How does an antibody hold a surface that is partly greasy and partly charged, and that offers few deep pockets? That is the problem posed by one face of a bacterial YlxP-like protein, where helices meet loops and a strand. Oily side chains want to be covered there, while the charged ones beside them want partners or water. Everything said here about structure and binding comes from computational prediction, and nothing has been measured.

Target sequence: MVIGSIVLDLYIPHATSLKEKRMIVRSLKEKLKSKFNVSVSEVGNQDLWQSANIAVVFVSPEKRQTEKIMQSIINFVETNFPDIYINIYKELI

Starting antibody, heavy and light variable domains: VH: EVQLQQSGPELVKPGASVKISCKASGYTGTSFSMNWVKQSHGKNLEWIGLIAPRYGNTRYNQKFKGKATLTVDKSSRTAYMELLSLTSEDSAVYYCARLDRPTFRMDVWGAGTTVTVSS VL: DIQMTQTTSSLSASLGDRVTISCRASQDIGKFVHWYQQKPDGTVNLLIFYASELQSGVPSRFSGSGSGTDYSLTISNLEQEDIATYFCQQNLDLPFTFGGGTKLEIK

Co-folded model of the target and the binder:
């Protein structure tokens, strides 16, 4: 059993209010949950307009499949959110 | 009121290129991407790609890579799509539509630009 | 790519009728579906977003429902101005894809 853990450190330069940032983050979380079998939560910077920390966690039977799923998640976020800068911290547990 | 004004119809020969425009009015800001949609034979809608206005980042439907090039002029709030190496299969109506990035809905569409490719 | 299928390509109904237009996705799309109306003159309007949310300015006789892979648009109390082609569109993942459209005609 392998646990995939991704932290997305987001910079959202076009957000002009906390409300707008929260709508963008909600869309990201809901799309991830719809596309992948994952648990997703905002874990930091909840009160910042242009910054968010998003944790994504899932279980997989083996390391190679876990890495493939992690890469698919990363690709999905980068593809569907083109104006968001993303630093990615990933870990297999 | 938000409006998208598209350039007029184009009659072009096979092998040529065409550049059509979509000018936005009635809003400011960078929370919208401009999307382009092809409609063939008054029926099928196909998403071509998008351009995000702040940094000009693009995403293309793989089907249209090499066929379409998307650009934007922020000062005039005008988006452009250039279609290359035209064939009769490129004859269609082309729409621009703005996409609200927080909600991912295409809430405003242009009237369409008809491109006719004939010999 | 996610395929969107509207099996009914045309549909005839009478004024005042209730009509339902169906759309099926090739995979679970988590309610990331929109409905568009294209008038005979080519004008395109957003009607419903996120499966069931009514766009501002759209008459309440339009409604959307569904989950998973199956979604529908319902028009109650059909009016003459509702003559149009109706498209579903998924927005879960790029490329965005549309159903083939359902043309609604009034008898």
């Amino acid at each position: 059993m392998v646990i995939g853990s991704i932290v997305l450190d987001l910079y959202i330069p076009h957000a002009t209010s906390l409300k707008e940032k929260r709508m963008i983050v909600r869309s990201l979380k809901e799309k991830l949950k719809s596309k992948f079998n994952v648990s997703v939560s905002e874990v930091g910077n909840q009160d910042l307009w242009q910054s968010a920390n998003i944790a994504v966690v899932f279980v997989s039977p083996e390391k190679r499949q876990t890495e493939k799923i992690m890469q698919s998640i990363i690709n999905f976020v980068e593809t569907n959110f083109p104006d968001i800068y993303i630093n990615i911290y990933k870990e297999l547990i | 009121e938000v409006q998208l004004q598209q350039s007029g119809p184009e009659l072009v020969k096979p092998g040529a290129s065409v550049k059509i425009s979509c000018k936005a009015s009635g809003y400011t800001g960078t929370s919208f991407s401009m999307n382009w949609v092809k409609q063939s034979h008054g029926k099928n809608l196909e998403w071509i790609g998008l351009i995000a206005p702040r940094y000009g980042n693009t995403r293309y439907n793989q089907k249209f890579k090499g066929k379409a090039t998307l650009t934007v002029d922020k000062s005039s709030r005008t988006a452009y799509m250039e279609l290359l190496s035209l064939t009769s299969e490129d004859s269609a109506v082309y729409y621009c539509a703005r996409l609200d990035r927080p909600t991912f809905r295409m809430d405003v569409w242009g009237a369409g630009t008809t491109v006719t490719v004939s010999s | 790519d996610i395929q969107m299928t509207q099996t009914t390509s045309s549909l005839s109904a009478s004024l005042g009728d209730r009509v339902t237009i169906s759309c099926r996705a090739s995979q679970d799309i988590g309610k990331f579906v929109h409905w568009y109306q294209q008038k005979p003159d080519g004008t395109v309007n957003l009607l419903i977003f996120y499966a069931s949310e009514l766009q501002s300015g759209v008459p309440s006789r339009f409604s959307g429902s569904g989950s998973g892979t199956d979604y529908s648009l319902t028009i109650s109390n059909l009016e003459q101005e509702d003559i149009a082609t109706y498209f579903c569109q998924q927005n879960l993942d790029l490329p965005f894809t549309f159903g083939g459209g359902t043309k609604l005609e009034i008898k």

Residues are numbered sequentially along each chain; H: and L: mark the antibody's chains, and bare names belong to the target. One patch holds M23, I24 and F81, with E20, E30, K31 and K35 around it; P13, H14, D83 and Y85 form a second edge. The starting antibody sets H:P102 on M23 and I24, H:F104 on K31 and F81, and L:D93 against K35. Each round changes the best design so far, the template.

What happens if H:Y55H, in CDR-H2, is combined with L:G30A and L:F32Y in CDR-L1? Predicted binding is greatly reduced, and the template stays. H:Y55 had packed on P13 and Y85, and L:F32 on E30, K31 and S34; L:G30 only grazed S34. The variant has no reliable placement, so its new contacts can't be read and the three substitutions can't be separated.

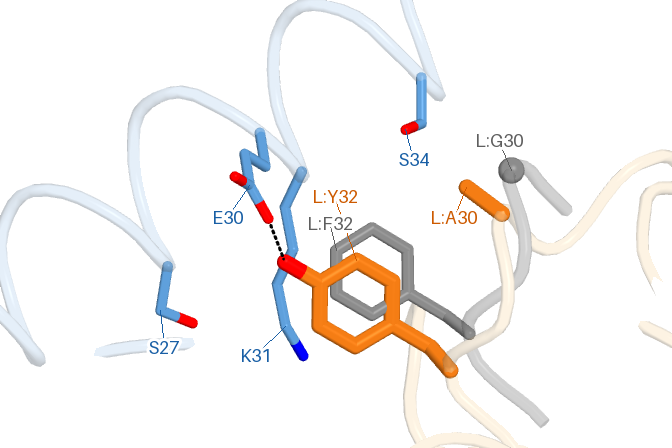
L:F32Y and L:G30A near S27, E30, K31 and S34, with the old side chains in gray, the new ones in orange and the target in blue. These views use one predicted model apiece and draw its polar contacts as dashes; the text counts only contacts that most of the models share.

Could the tip of CDR-H3 carry acid? This round makes H:P102D and H:T103D, with L:L94S in CDR-L3. It is expected to hurt binding badly, so none is kept. H:P102 had covered M23 and I24, and L:L94 had packed on T79. Again the model can't place the variant dependably. One plausible reason is that acids sit poorly against oily M23 and I24, close to acidic E20.

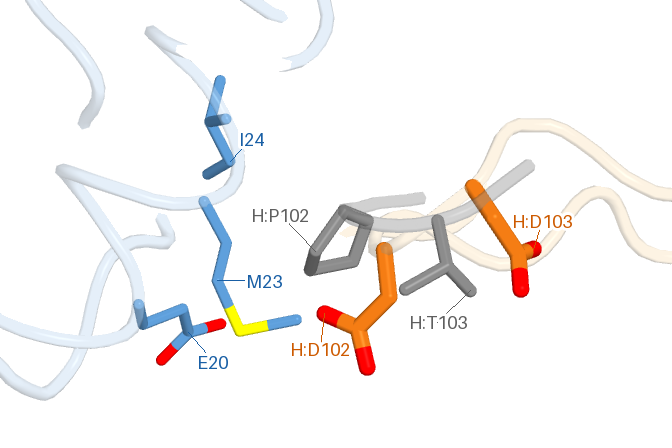
H:P102D and H:T103D beside E20, M23 and I24.

What if the same proline loses its ring altogether, as H:P102G? Predicted binding is improved, and glycine enters the template. The packing on M23 and I24 goes, but the backbone of H:G102 now hydrogen-bonds to S27. Nearby, H:R54 gains a hydrogen bond to H14, and H:R101 one to the backbone of P13. Glycine's small size and flexibility probably let the loop settle closer to the helix.

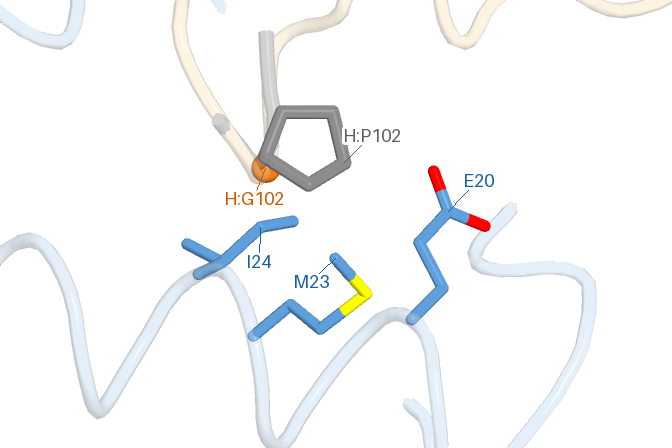
H:P102G beside E20, M23 and I24.

Does proline do better in the company of H:F104Y, also in CDR-H3, and H:S33A in CDR-H1? This round restores it as H:G102P alongside those two, and predicted binding is much reduced; the template keeps its glycine. H:P102 packs on M23 again, but the backbone bond to S27 disappears, as does the salt bridge from H:R101 to E20. H:Y104 touches F81 but no longer S27 or K31. Position 33 makes no steady contact either way. The blame can't be divided from this round alone.

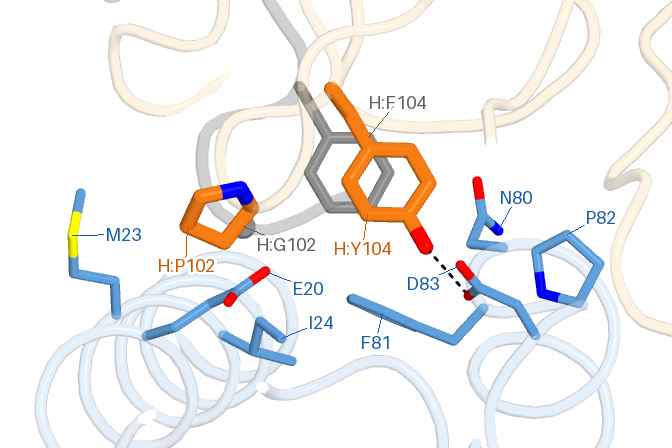
H:F104Y and H:G102P near E20, M23, I24, N80, F81, P82 and D83.

In CDR-L3, can a small polar residue replace a greasy one, as L:L92S? No: predicted binding drops sharply, and leucine remains. L:L92 had packed on K31 and S34, whereas the serine version has no dependable pose. Serine is shorter and more polar, so it probably can't cover the carbon chain of K31 in the same way.

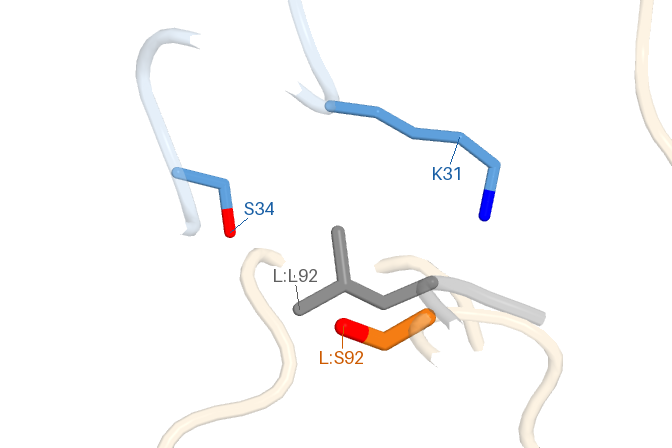
L:L92S beside K31 and S34.

Is there room for a long, charged side chain in CDR-L1, at L:G30K? The substitution is expected to hurt severely and is dropped. L:G30 had made only slight contact with S34, and the lysine can't be placed with confidence. The likely trouble is added bulk, and positive charge brought near K31 and K35.

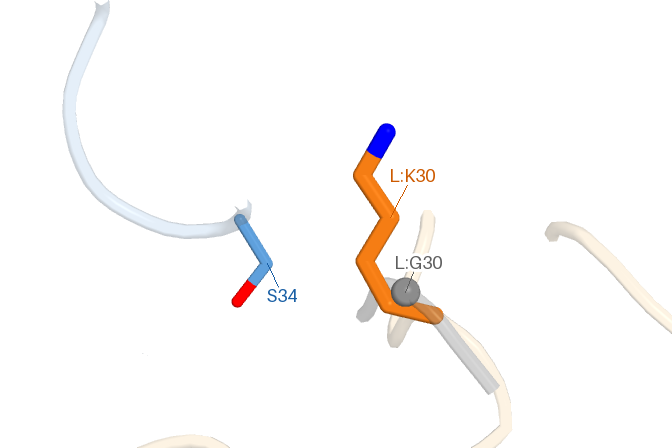
L:G30K beside S34.

Suppose three contacts are trimmed at once: H:Y55L in CDR-H2, L:Y50G in CDR-L2 and L:L92V in CDR-L3. How does that fare? Predicted binding falls far below the template's, which stands. H:L55 still packs on Y85 and adds D83. L:V92 holds K31, now with a backbone hydrogen bond, but loses S34; L:G50 gives up a faint touch on R26 and E30. The bond from H:R54 to H14 is also lost. Smaller side chains may simply cover less, though no single change can be blamed.

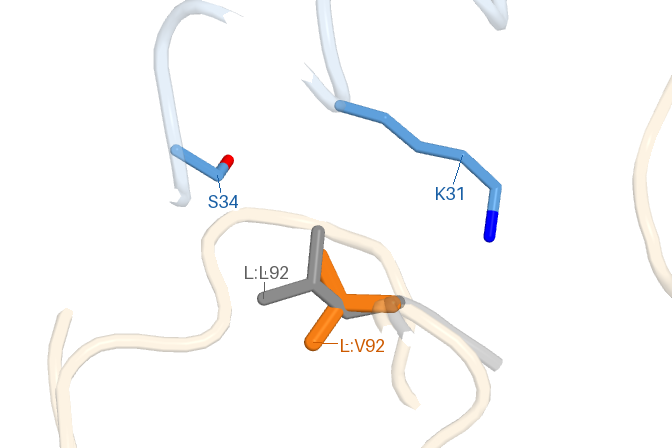
L:L92V beside K31 and S34.

What does one extra hydroxyl do when H:F104Y is made alone? Predicted binding is strongly reduced, so phenylalanine stays. Tyrosine keeps its packing on K31 and F81 and even gains a hydrogen bond to the backbone of N80. It loses S27, however, and the bonds from H:R54 to H14 and from H:R101 to P13 go too. The added polarity probably suits this oily spot poorly.

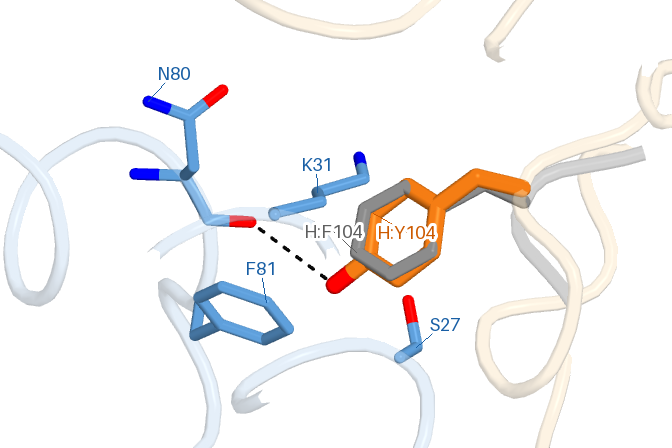
H:F104Y beside S27, K31, N80 and F81.

Would a larger ring in CDR-H2 help, with H:L50F joined by H:Y55H and, in CDR-L3, L:N91M? Predicted binding is far poorer, and all three are set aside. H:F50 does pack on P82, where leucine barely reached, and L:M91 keeps the backbone bond to K31. But H:H55 only brushes P13 and Y85, where tyrosine had packed firmly on Y85. A smaller, more polar ring may cover that edge less well, though the substitutions came together.

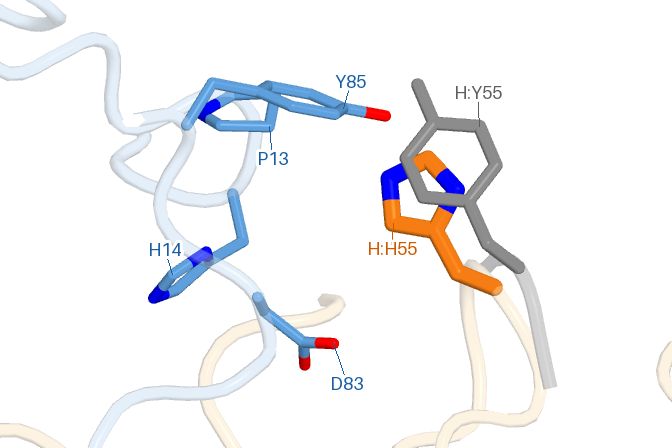
H:Y55H near P13, H14, D83 and Y85.

Can a charge be reversed at L:D93K, with L:L94M beside it in CDR-L3 and L:I29L in CDR-L1? Predicted binding collapses relative to the template, which is unchanged. L:D93 had formed a salt bridge with K35, packed on F76 and hydrogen-bonded to N80. The variant has no trustworthy pose, but a lysine facing K35 would be expected to repel it. The other two changes may also contribute.

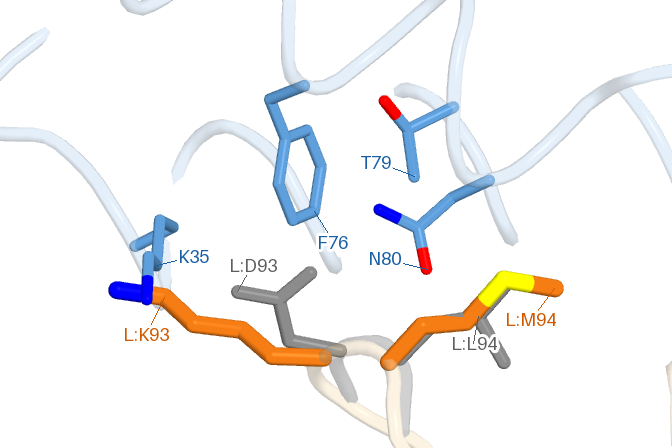
L:D93K and L:L94M, laid onto the earlier design's pose, beside K35, F76, T79 and N80.

Now a trade of charge for grease and rings: what do H:R101L and H:T103Y in CDR-H3 do with L:F32W in CDR-L1? Predicted binding is improved, and all three join the template. H:R101 gives up its salt bridges to E20 and D83; H:L101 packs on H14 and I24, and its backbone hydrogen-bonds to S27. H:Y103 moves from M23 to R26. L:W32 still covers E30 and K31, and adds S27 and a hydrogen bond to S34. The larger nonpolar and aromatic surface probably helps, but the round doesn't say which substitution matters most.

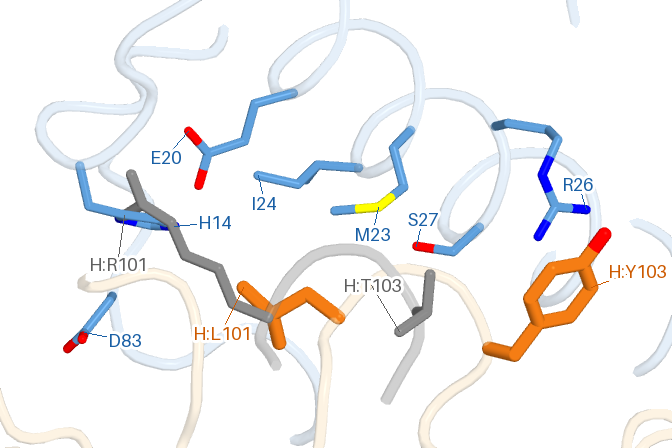
H:R101L and H:T103Y near H14, E20, M23, I24, R26, S27 and D83.

Does CDR-H2 gain from a positive charge at H:Y55R? Predicted binding is about unchanged, and tyrosine is retained. The arginine hydrogen-bonds to the backbone of P82 and I84 and packs on D83 and Y85, while contact with P13 is lost. H:N57 also loses its bond to D83. New polar contacts near an acid seem to offset what the tyrosine ring gave.

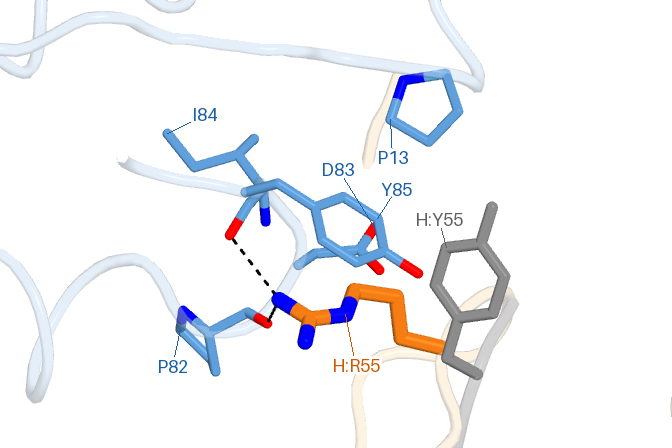
H:Y55R near P13, P82, D83, I84 and Y85.

What if charges are moved around more boldly, with H:A52R and H:R54F in CDR-H2 and H:F104E in CDR-H3? Predicted binding is heavily reduced; the template holds. H:R52 gains a salt bridge with D83 and a hydrogen bond to H14, and H:E104 pairs with K31. Yet H:F54 finds no steady contact, and H:E104 no longer covers S27 or F81. New salt bridges apparently don't repay the lost packing, though the shares can't be assigned.

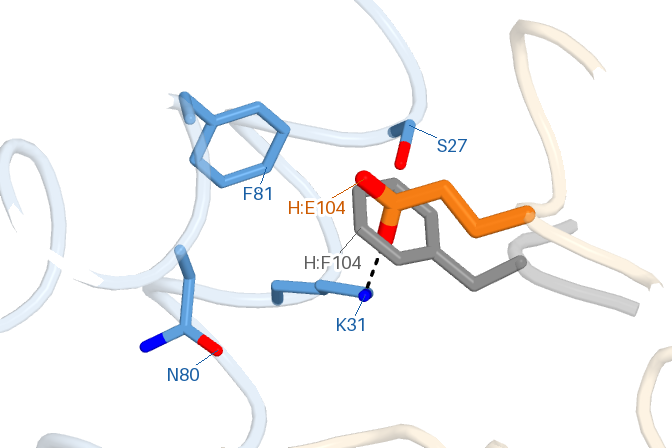
H:F104E beside S27, K31, N80 and F81.

How much does one methyl group matter in CDR-H1, at H:S31T? Hardly at all: predicted binding is level with the template, which keeps serine. H:S31 had hydrogen-bonded to E20; H:T31 loses that and packs on M23 instead. A polar contact seems to be exchanged for a greasy one of similar worth.

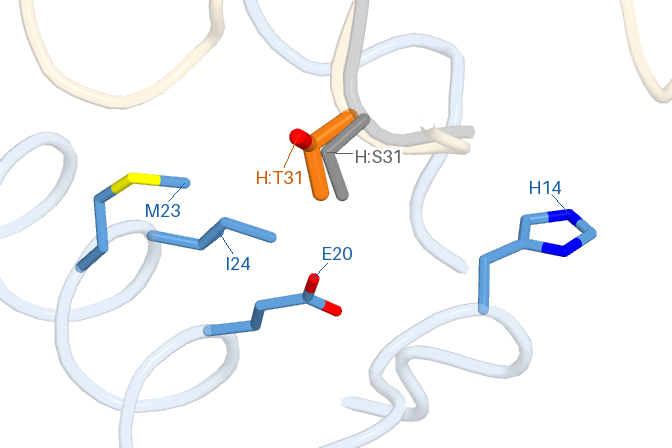
H:S31T near H14, E20, M23 and I24.

And if a CDR-L3 side chain is cut back to a stub, as L:L94A? Predicted binding is again essentially the same, and leucine is kept. Packing on T79 is lost, but the backbone hydrogen bond to N80 survives. That bond doesn't need the side chain, which may be why so little changes.

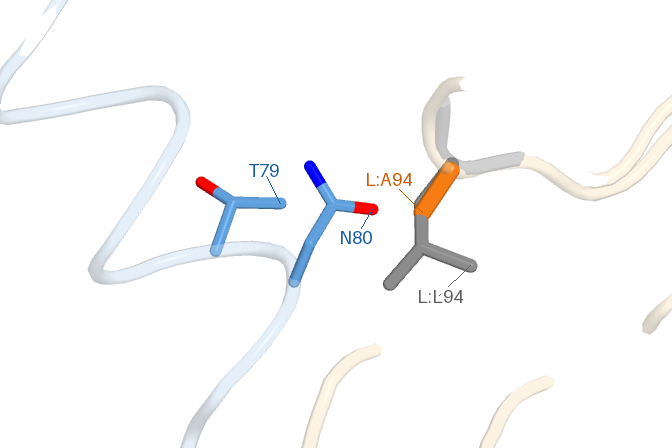
L:L94A beside T79 and N80.

With CDR-H3 rebuilt around it, does position 104 now accept tyrosine? H:F104Y is tried alone once more, and predicted binding is reduced, though less drastically than before. Phenylalanine stays. Tyrosine keeps K31 and F81 but loses S27, and H:N57 loses its bond to D83. As before, the extra polarity looks unwelcome.

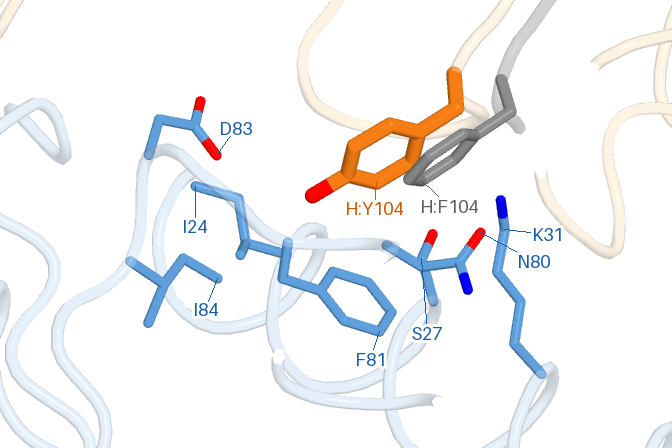
H:F104Y near I24, S27, K31, N80, F81, D83 and I84.

Can other greasy side chains stand in, with H:L101I and H:F104L in CDR-H3 and L:D93L in CDR-L3? Predicted binding is far worse, and none is adopted. The template has H:L101 on H14 and I24, H:F104 on S27, K31 and F81, and L:D93 paired with K35. The variant's pose is unreliable, so no contacts explain the fall directly. Losing an aromatic ring and a negative charge together is a plausible cause.

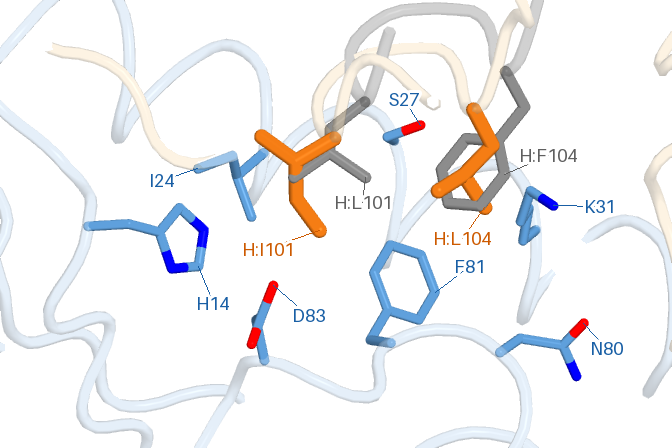
H:L101I and H:F104L near H14, I24, S27, K31, N80, F81 and D83.

So which design leads? It is the starting antibody carrying H:P102G, H:R101L, H:T103Y and L:F32W, and its predicted binding is far better than the start's.

Best design, heavy and light variable domains: VH: EVQLQQSGPELVKPGASVKISCKASGYTGTSFSMNWVKQSHGKNLEWIGLIAPRYGNTRYNQKFKGKATLTVDKSSRTAYMELLSLTSEDSAVYYCARLDLGYFRMDVWGAGTTVTVSS VL: DIQMTQTTSSLSASLGDRVTISCRASQDIGKWVHWYQQKPDGTVNLLIFYASELQSGVPSRFSGSGSGTDYSLTISNLEQEDIATYFCQQNLDLPFTFGGGTKLEIK

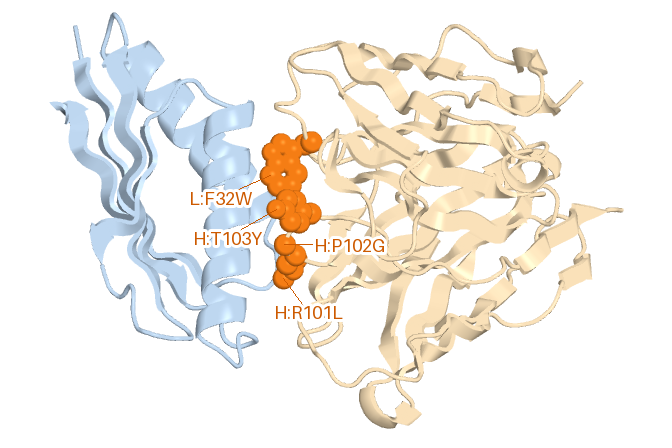
The whole complex, with the target in pale blue, the antibody in pale orange and the side chains that differ from the start as orange spheres.

What, then, does this target want from a binder? The predictions favor phenylalanine at H:104, over S27, K31 and F81: tyrosine alone hurts in two settings, and glutamate and leucine fail in company. They favor glycine over proline at H:102, where the backbone can approach the helix. Leucine at H:101 and tyrosine at H:103 seem to suit I24, H14 and R26, and tryptophan at L:32 suits the helix around K31, but these three arrived together and their shares are unknown.

On the light chain, L:92 needs a greasy side chain of leucine's size, since serine alone is costly. L:93 seems to want an acid facing K35, though its replacements were never tested alone. L:30 should stay small; lysine there is costly.

Other places are more forgiving. H:31 takes serine or threonine, H:55 tyrosine or arginine, and L:94 leucine or alanine. What the predictions advise against is polarity against F81, positive charge beside K31 and K35, and giving up close packing for a new salt bridge.